# Designing a nanobody against a KEOPS complex subunit

The target is a KEOPS complex subunit from a Candidatus Bathyarchaeota archaeon.

Target sequence: MIRVKLVLKYRDEWRPGAIYRACLRDAVVEPKSGVKARVIGNKILLLIKGSKSSKVAERLKNILGLIHMVEQAITILETQDCVGYDIFKT

Starting nanobody, numbered sequentially rather than by an antibody scheme: QVQLQESGGGLVQPGGSLRLSCAASGSIFSGNLVGWYRQAPGKQREPVAISANERFAPYAEPVKGRFTISRDNAQNKVYLQMNSLKPEDTAVYYCWLFIYRTGEDSWGQGTQVTVSS

Backbone model:
Amino acid sequence: MIRVKLVLKYRDEWRPGAIYRACLRDAVVEPKSGVKARVIGNKILLLIKGSKSSKVAERLKNILGLIHMVEQAITILETQDCVGYDIFKT
Amino acid sequence: QVQLQESGGGLVQPGGSLRLSCAASGSIFSGNLVGWYRQAPGKQREPVAISANERFAPYAEPVKGRFTISRDNAQNKVYLQMNSLKPEDTAVYYCWLFIYRTGEDSWGQGTQVTVSS
């Protein structure tokens, strides 16, 4: 049994919650996935399990890919709101 | 609450194309994330494309270059153009809305896409 534990730290408590709701919530509901996730404060705790390193690597690549998609989308939404608003105000 | 309704699913041969659309019951897409998820049999529901605005949308790696998300904020619609479809694209496709201010999300009921010869 191979276990990988990751801690993803963010600059606020909002991002971990948003990422969890968008792409990690289903992993907790699906116990056979070999992926568990928990949000604590500004952090996401990931536990990836598998019997072989290749399986663990595949699961890790997939879940980090999903997290990255959501992070990119959130960053653009926040940047668009801030940059557009500030530009018009200045 | 916002209601989301998908349409455009169906049966198509490999290499074919489909266009999914999602209509919202309210004027809610602007300033929020909207996207498409899919769930294949026996798998977790996963994001396919997420639109942050009319100009930027990250895509899942398996669909890059083949799928295009677009949104029409004035009409409260979002679309997924799916080209060069493969059997592994077979899934139920869900429209997804994430409300930035509240952190709440909404899901459509799903539309079946089947890619099979």
């Amino acid at each position: 049994m191979i276990r990988v534990k990751l801690v993803l730290k963010y600059r606020d408590e909002w991002r971990p919650g948003a990422i969890y709701r968008a792409c990690l919530r289903d992993a907790v509901v699906e116990p056979k996935s070999g992926v568990k996730a928990r949000v604590i404060g500004n952090k996401i705790l990931l536990l990836i399990k598998g019997s072989k390193s290749s399986k663990v690597a595949e699961r890790l690549k997939n879940i980090l890919g999903l997290i990255h998609m959501v992070e990119q989308a959130i960053t653009i939404l926040e940047t668009q709101d801030c940059v557009g608003y500030d530009i018009f105000k200045t | 609450q916002v209601q989301l309704q998908e349409s455009g699913g169906g049966l198509v041969q490999p290499g074919g194309s489909l266009r999914l659309s999602c209509a919202a019951s309210g004027s809610i897409f602007s300033g929020n994330l909207v996207g498409w998820y899919r769930q294949a049999p026996g798998k977790q529901r996963e994001p396919v494309a997420i639109s942050a605005n009319e100009r930027f949308a990250p895509y899942a790696e398996p669909v890059k270059g083949r799928f295009t998300i677009s949104r029409d904020n004035a009409q409260n619609k979002v679309y997924l153009q799916m080209n060069s479809l493969k059997p592994e694209d077979t899934a139920v496709y869900y429209c997804w809305l994430f409300i930035y201010r509240t952190g709440e999300d909404s899901w459509g009921q799903g539309t079946q896409v089947t890619v099979s010869s």

All structures and binding effects here are computed, not measured.

1. The first mutation is proline 58 to valine, in the binder's CDR2 loop, where proline rests on the target's Met69, Gln72 and Ala73. Predicted binding is reduced, so the starting design remains the template, the best design so far. The variant has no reliable placement, leaving the cause unclear.

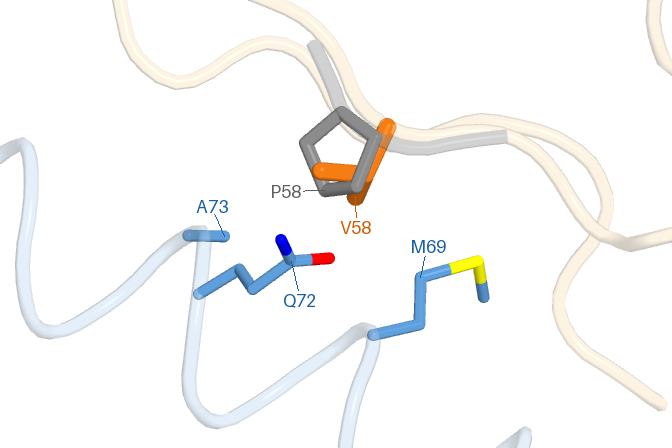
Proline 58 to valine by target Met69, Gln72 and Ala73, with the old side chain gray, the new one orange and target residues blue. The close-ups each come from a single predicted structure, whose polar contacts are dashed; the text goes by what most predictions agree on, which may be fewer bonds.

2. This step combines isoleucine 28 to threonine, alanine 52 to proline and proline 58 to valine. Ile28 in CDR1 has no lasting contact, while Ala52 in CDR2 meets target Ala73 and Ile76. Predicted affinity is higher, and all three join the template. Pro52 adds target Leu77, and Val58 keeps its predecessor's partners. Fuller coverage of this nonpolar helix face may help, though no mutation can be credited alone.

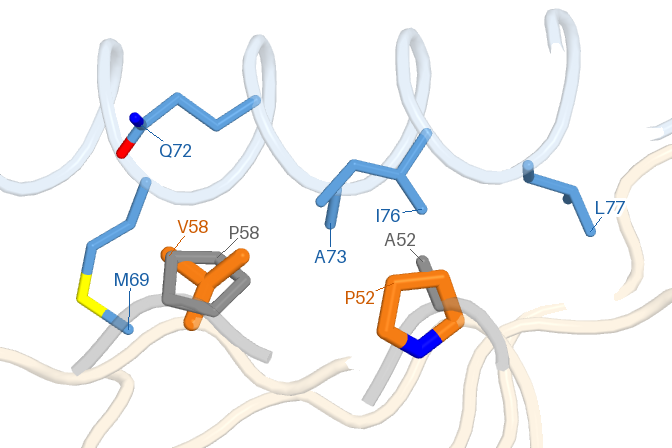
Proline 58 to valine and alanine 52 to proline, along target Met69, Ala73 and Leu77.

3. Next come phenylalanine 56 to valine, valine 58 to glutamine and glutamate 104 to aspartate. Phe56 touches target Ile76 and Gln80, Val58 covers the Met69 patch, and CDR3's Glu104 pairs with target Arg21. The set is computed to be unfavorable. Gln58 hydrogen-bonds to the target's Ala73 backbone but leaves Met69, Val56 loses Gln80, and Asp104 hardly reaches Arg21. The new bond probably cannot repay those losses.

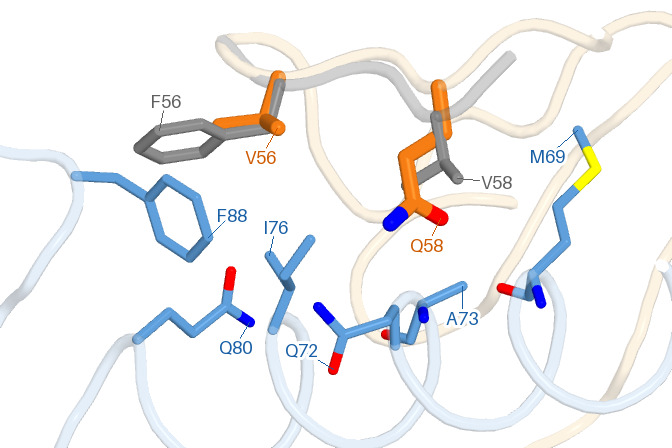
Valine 58 to glutamine and phenylalanine 56 to valine, near target Met69, Ala73 and Ile76.

4. The mutations are threonine 28 to serine, alanine 57 to proline, phenylalanine 98 to lysine and arginine 101 to proline. Only Phe98 has substantial contacts, with target Trp14 and Ala18. This variant is expected to be a weaker binder. It docks differently, with Lys98 grazing target Gln72, perhaps because a charge suits the ring's former site poorly.

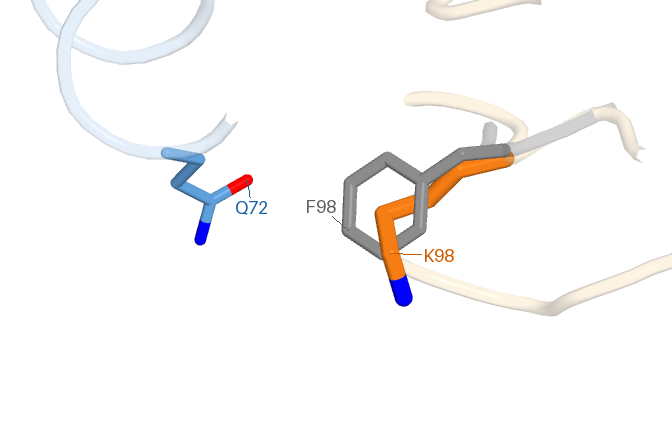
Phenylalanine 98 to lysine, with the designs superimposed near target Gln72.

5. In CDR3, tyrosine 100 to lysine accompanies threonine 102 to arginine. Tyr100 lies against target Trp14, Leu77 and Glu78, hydrogen-bonding to the last, while Thr102 skims Trp14 and Arg21. Predicted binding is improved, and both are kept. Lys100 retains Trp14 and forms a salt bridge with Glu78, while Arg102 has no steady partner. The binder's Phe98 and Asp105 also engage target Arg21, so better charge pairing is a plausible reason.

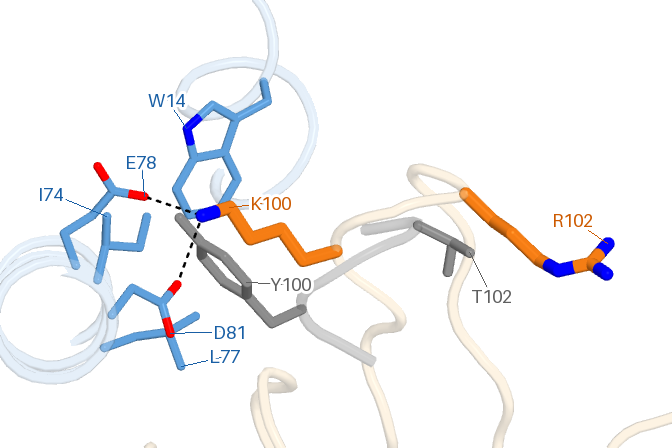
Tyrosine 100 to lysine and threonine 102 to arginine, with target Trp14, Leu77 and Glu78.

6. Proline 52 to alanine is paired with aspartate 105 to glutamate. Pro52 sits on target Ala73, Ile76 and Leu77, and Asp105 forms salt bridges with target Arg21 and Arg25. Predicted affinity is much lower. No dependable complex emerges to show why, though the longer acid may fit the arginines less well.

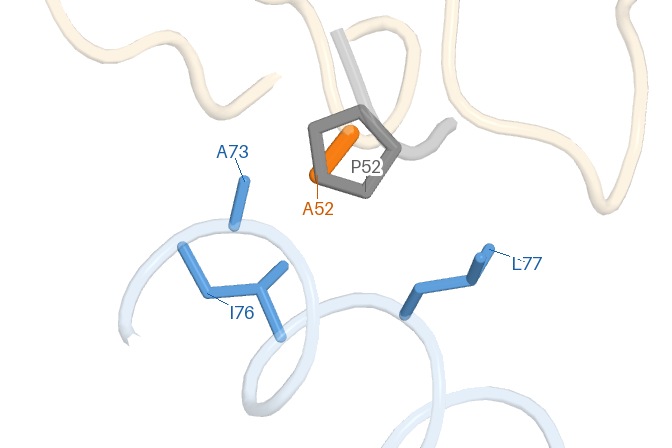
Proline 52 to alanine, beside target Ala73, Ile76 and Leu77.

7. Here the mutations are proline 52 to methionine, on that same helical patch, and lysine 100 to histidine, where lysine meets target Trp14 and Glu78. Predicted binding is sharply reduced. Without a trustworthy pose, extra length at 52 and the loss of a full charge at 100 are only possible causes.

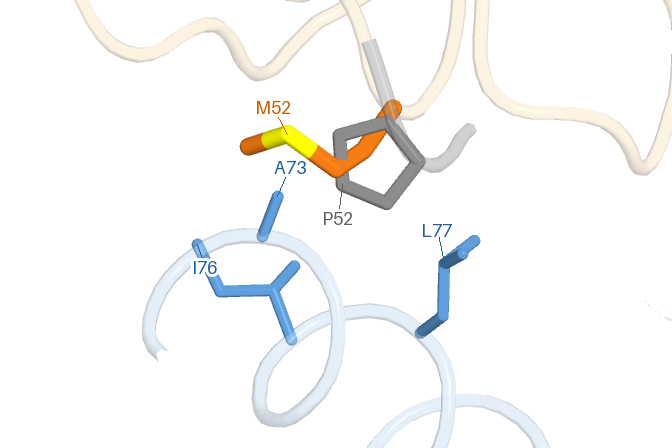
Proline 52 to methionine, beside target Ala73, Ile76 and Leu77.

8. Alanine 57 to glycine alters a CDR2 residue with no persistent target contact. The mutation is computed to be favorable and enters the template. Glycine has no steady partner either, so contacts do not explain the gain. Its greater backbone freedom might help the loop settle.

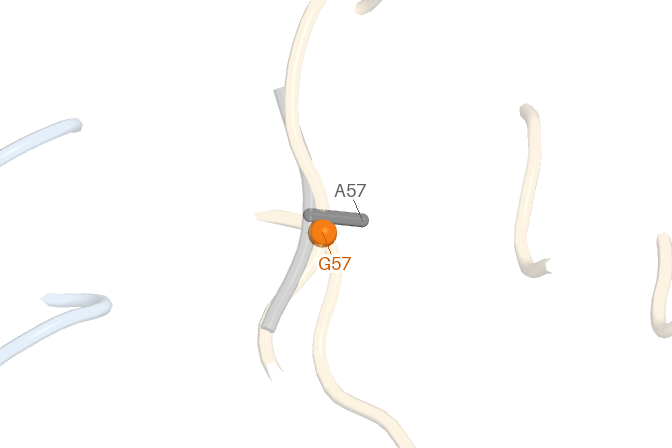
Alanine 57 to glycine, with no target residue close enough to draw.

9. This step takes asparagine 32 to serine, leucine 33 to methionine, valine 58 to threonine and aspartate 105 to isoleucine. In CDR1, Asn32 brushes target Leu77 and Leu33 rests on Ala73 and Leu77. Val58 covers the target's Met69 patch, and Asp105 holds its Arg21 and Arg25. A far weaker binder is expected, and its placement is uncertain. Isoleucine cannot form salt bridges, making it one suspect among several.

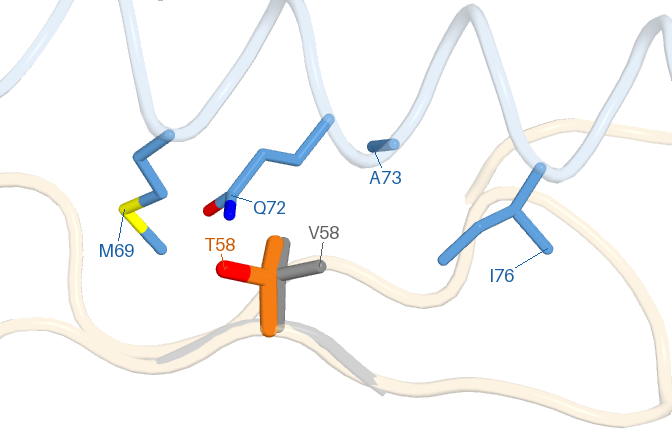
Valine 58 to threonine, with the designs superimposed near target Met69, Gln72 and Ala73.

10. Leucine 33 to valine comes with lysine 100 to asparagine. In the current template, Leu33 contacts target Ala73 and Leu77, and Lys100 leans on target Trp14. The pair is computed to be strongly unfavorable. The binder shifts, leaving Val33 against target Ile87 and Asn100 just reaching Val83 and Ile87. The shorter side chains may be unable to hold the earlier arrangement.

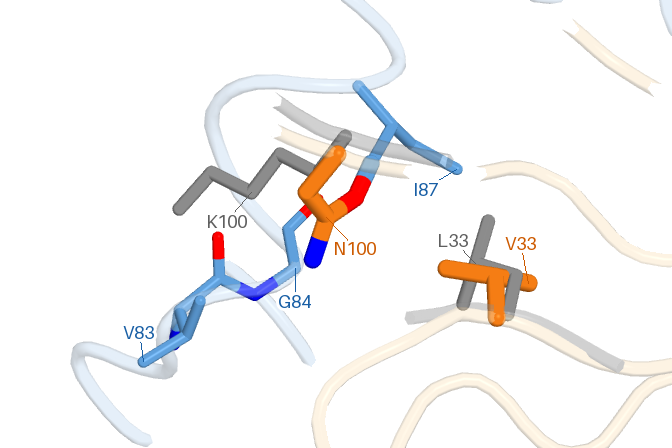
Lysine 100 to asparagine and leucine 33 to valine, superimposed near target Val83, Gly84 and Ile87.

11. The next set is glycine 31 to alanine, arginine 55 to lysine, phenylalanine 98 to leucine and lysine 100 to isoleucine. Gly31 grazes target Leu77, Arg55 hydrogen-bonds to target Gln80, Phe98 spans target Trp14, Ala18 and Arg21, and Lys100 shares Trp14. Predicted affinity is lower. Leu98 keeps only Ala18 and Lys55 loses the hydrogen bond, suggesting that the replacements lack the reach of the ring and the arginine.

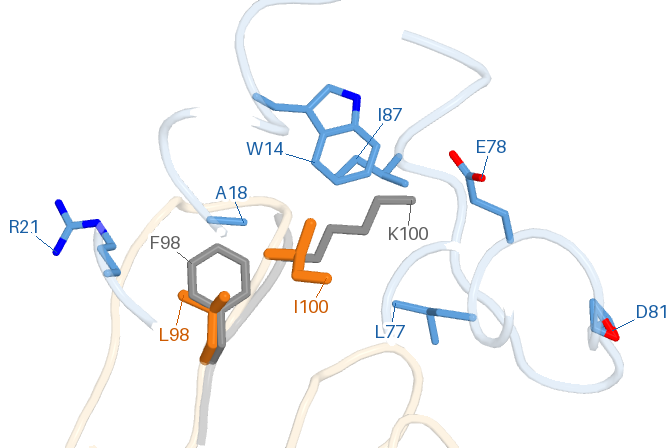
Lysine 100 to isoleucine and phenylalanine 98 to leucine, with target Trp14, Ala18 and Arg21.

12. Glycine 31 to threonine, isoleucine 50 to leucine and phenylalanine 98 to tyrosine arrive together. Gly31 lies near target Leu77, Ile50 on target Met69 and Ala73, and Phe98 on target Trp14, Ala18 and Arg21. Predicted binding is essentially unchanged, and the template stays. Tyr98 preserves the ring's contacts. Leu50 adds target Val70 while binder Leu33 loses its packing, changes that may offset each other.

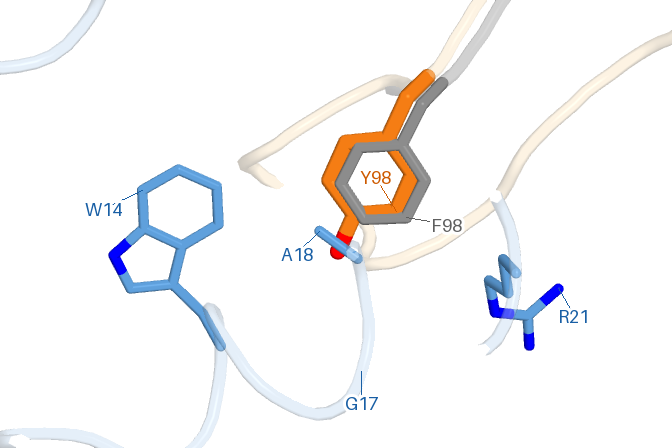
Phenylalanine 98 to tyrosine, by target Trp14, Ala18 and Arg21.

13. Valine 58 to tryptophan and phenylalanine 98 to valine alter residues covering the target's Met69 and Trp14 patches, respectively. Predicted affinity is far lower, with no credible docked structure. Crowding at the first site and lost aromatic surface at the second could both contribute.

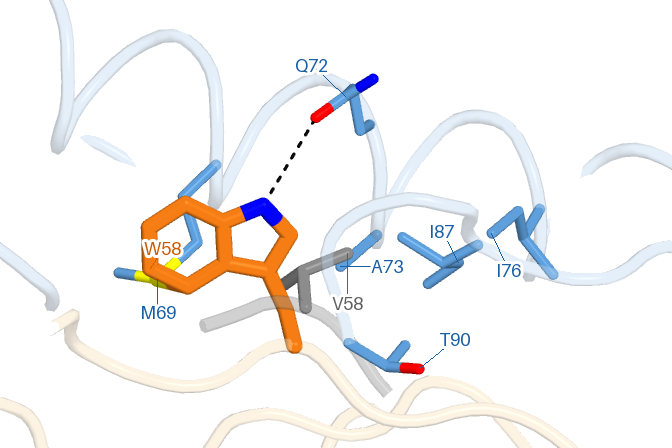
Valine 58 to tryptophan, near target Met69, Gln72 and Ala73.

14. Glycine 103 to glutamine adds a side chain where the CDR3 backbone hydrogen-bonds to target Arg21. The mutation is computed to be about neutral and is not kept. Gln103 maintains that bond and reaches target Trp14, so an added contact need not raise predicted affinity.

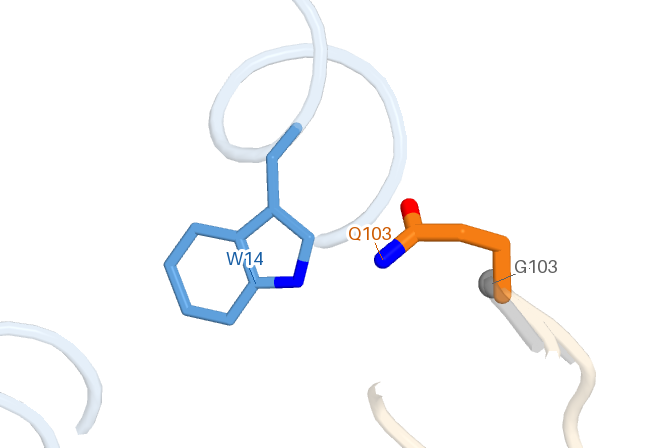
Glycine 103 to glutamine, beside target Trp14.

15. Aspartate 105 to asparagine keeps the shape but removes the charge of the residue paired with target Arg21 and Arg25. Predicted binding is greatly reduced. Asn105 makes only a hydrogen bond to the Arg21 backbone, and the salt bridge from binder Arg45 to target Asp26 also disappears. As a lone mutation, this is good evidence that the arginines favor a negative partner.

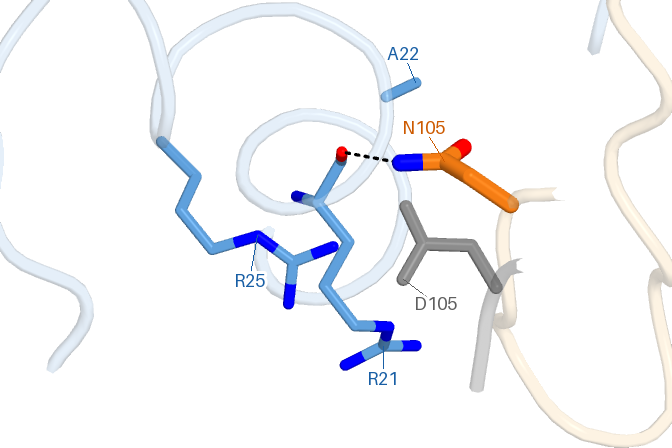
Aspartate 105 to asparagine, facing target Arg21, Ala22 and Arg25.

16. This step makes three mutations: leucine 33 to valine, valine 58 to serine and tyrosine 59 to glutamine. Leu33 and Val58 both press on the target helix around Ala73, while Tyr59 skims its Met69. The variant is expected to be a much weaker binder. It cannot be placed reliably, but thinner nonpolar cover on that helix is a reasonable guess.

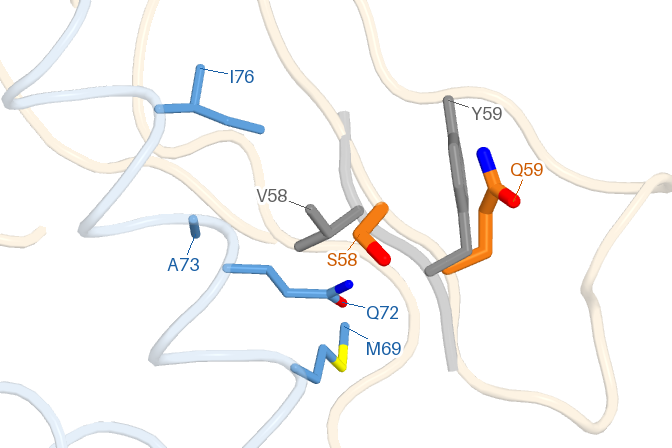
Valine 58 to serine and tyrosine 59 to glutamine, superimposed near target Met69, Gln72 and Ala73.

17. Arginine 55 to aspartate reverses the charge of a CDR2 residue that hydrogen-bonds to target Gln80. Predicted affinity is lower. Asp55 makes only glancing contact with target Lys89, and probably lacks the length and donor groups to replace arginine's bond.

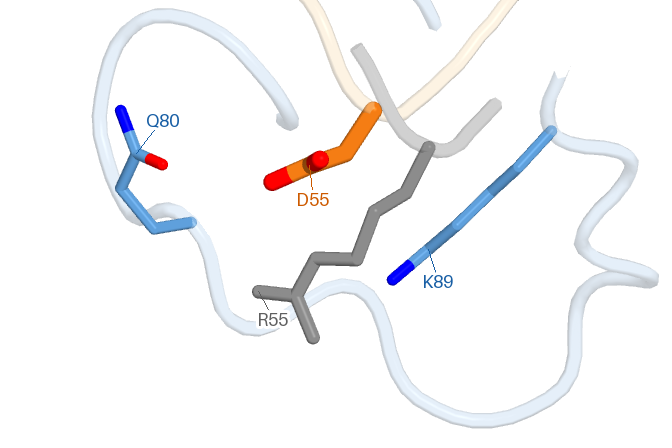
Arginine 55 to aspartate, with target Gln80 and Lys89.

18. Leucine 33 to phenylalanine and proline 52 to phenylalanine put rings at two positions that share target Ala73 and Leu77. The combination is computed to be highly unfavorable. The binder docks another way, with Phe33 on target Leu66, Met69 and Val70, and Phe52 on target Ala22 and Val70. The original site probably lacks room for both rings.

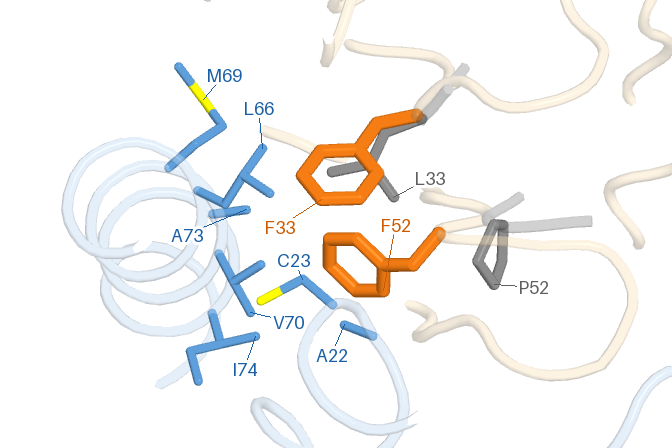
Leucine 33 and proline 52 to phenylalanine, superimposed near target Ala22, Leu66, Met69 and Val70.

19. The mutations are proline 52 to serine, asparagine 53 to histidine, tyrosine 59 to asparagine and glycine 103 to glutamine. Pro52 rests on target Ala73, Ile76 and Leu77, and Asn53 brushes Ile76 and Gln80. Tyr59 skims target Met69, and the Gly103 backbone bonds to target Arg21. Predicted binding is improved, making this the template. Ser52 hydrogen-bonds to the Ala73 backbone, and His53 bonds to target Gln80 and Asp86. His53, Arg55 and Phe56 all meet target Phe88, while Gln103 trades the Arg21 bond for contact with target Trp14. The wider CDR2 network is a likely contributor, though its mutations are not tested separately.

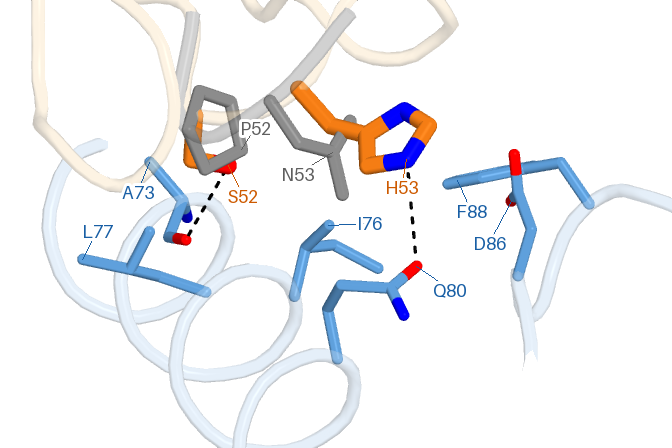
Proline 52 to serine and asparagine 53 to histidine, among target Ala73, Gln80, Asp86 and Phe88.

The best design comes from step 19. It carries Thr28, Ser52, His53, Gly57, Val58, Asn59, Lys100, Arg102 and Gln103 in place of the starting residues. Its interface is modelled with confidence, and its predicted affinity is far higher than at the start.

Final sequence: QVQLQESGGGLVQPGGSLRLSCAASGSTFSGNLVGWYRQAPGKQREPVAISSHERFGVNAEPVKGRFTISRDNAQNKVYLQMNSLKPEDTAVYYCWLFIKRRQEDSWGQGTQVTVSS

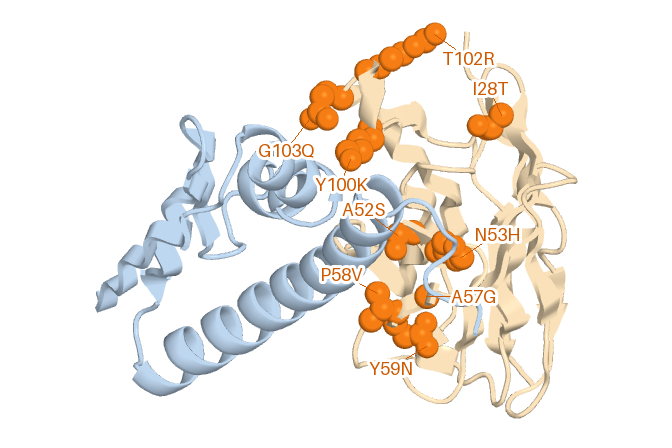
The final complex, with the target pale blue, the binder pale orange and side chains that differ from the start as orange spheres.

In CDR3, the predictions favor matched charges and an aromatic ring. The clearest preference is aspartate at 105, facing target Arg21 and Arg25. Position 98 suits phenylalanine, and apparently tyrosine, against target Trp14 and Ala18. Lysine at 100 can lie along Trp14 while reaching target Glu78 and Asp81.

Along the target helix from Met69 to Leu77, the predictions favor small to medium side chains: leucine at 33, serine or proline at 52, and valine at 58, though that valine is unfavorable when introduced alone. Histidine at 53 and arginine at 55 extend hydrogen bonding to target Gln80 and the loop holding Asp86 and Phe88, with glycine preferred at 57. The binder's framework residues Tyr37, Arg45 and Pro47 also contact the target, as does Trp96, but none is varied.

The predictions argue against neutralizing position 105 or placing aspartate at 55. With less certainty, because the mutations come in groups, they also disfavor removing the ring at 98, shortening 33, and putting large aromatic side chains at 33, 52 or 58.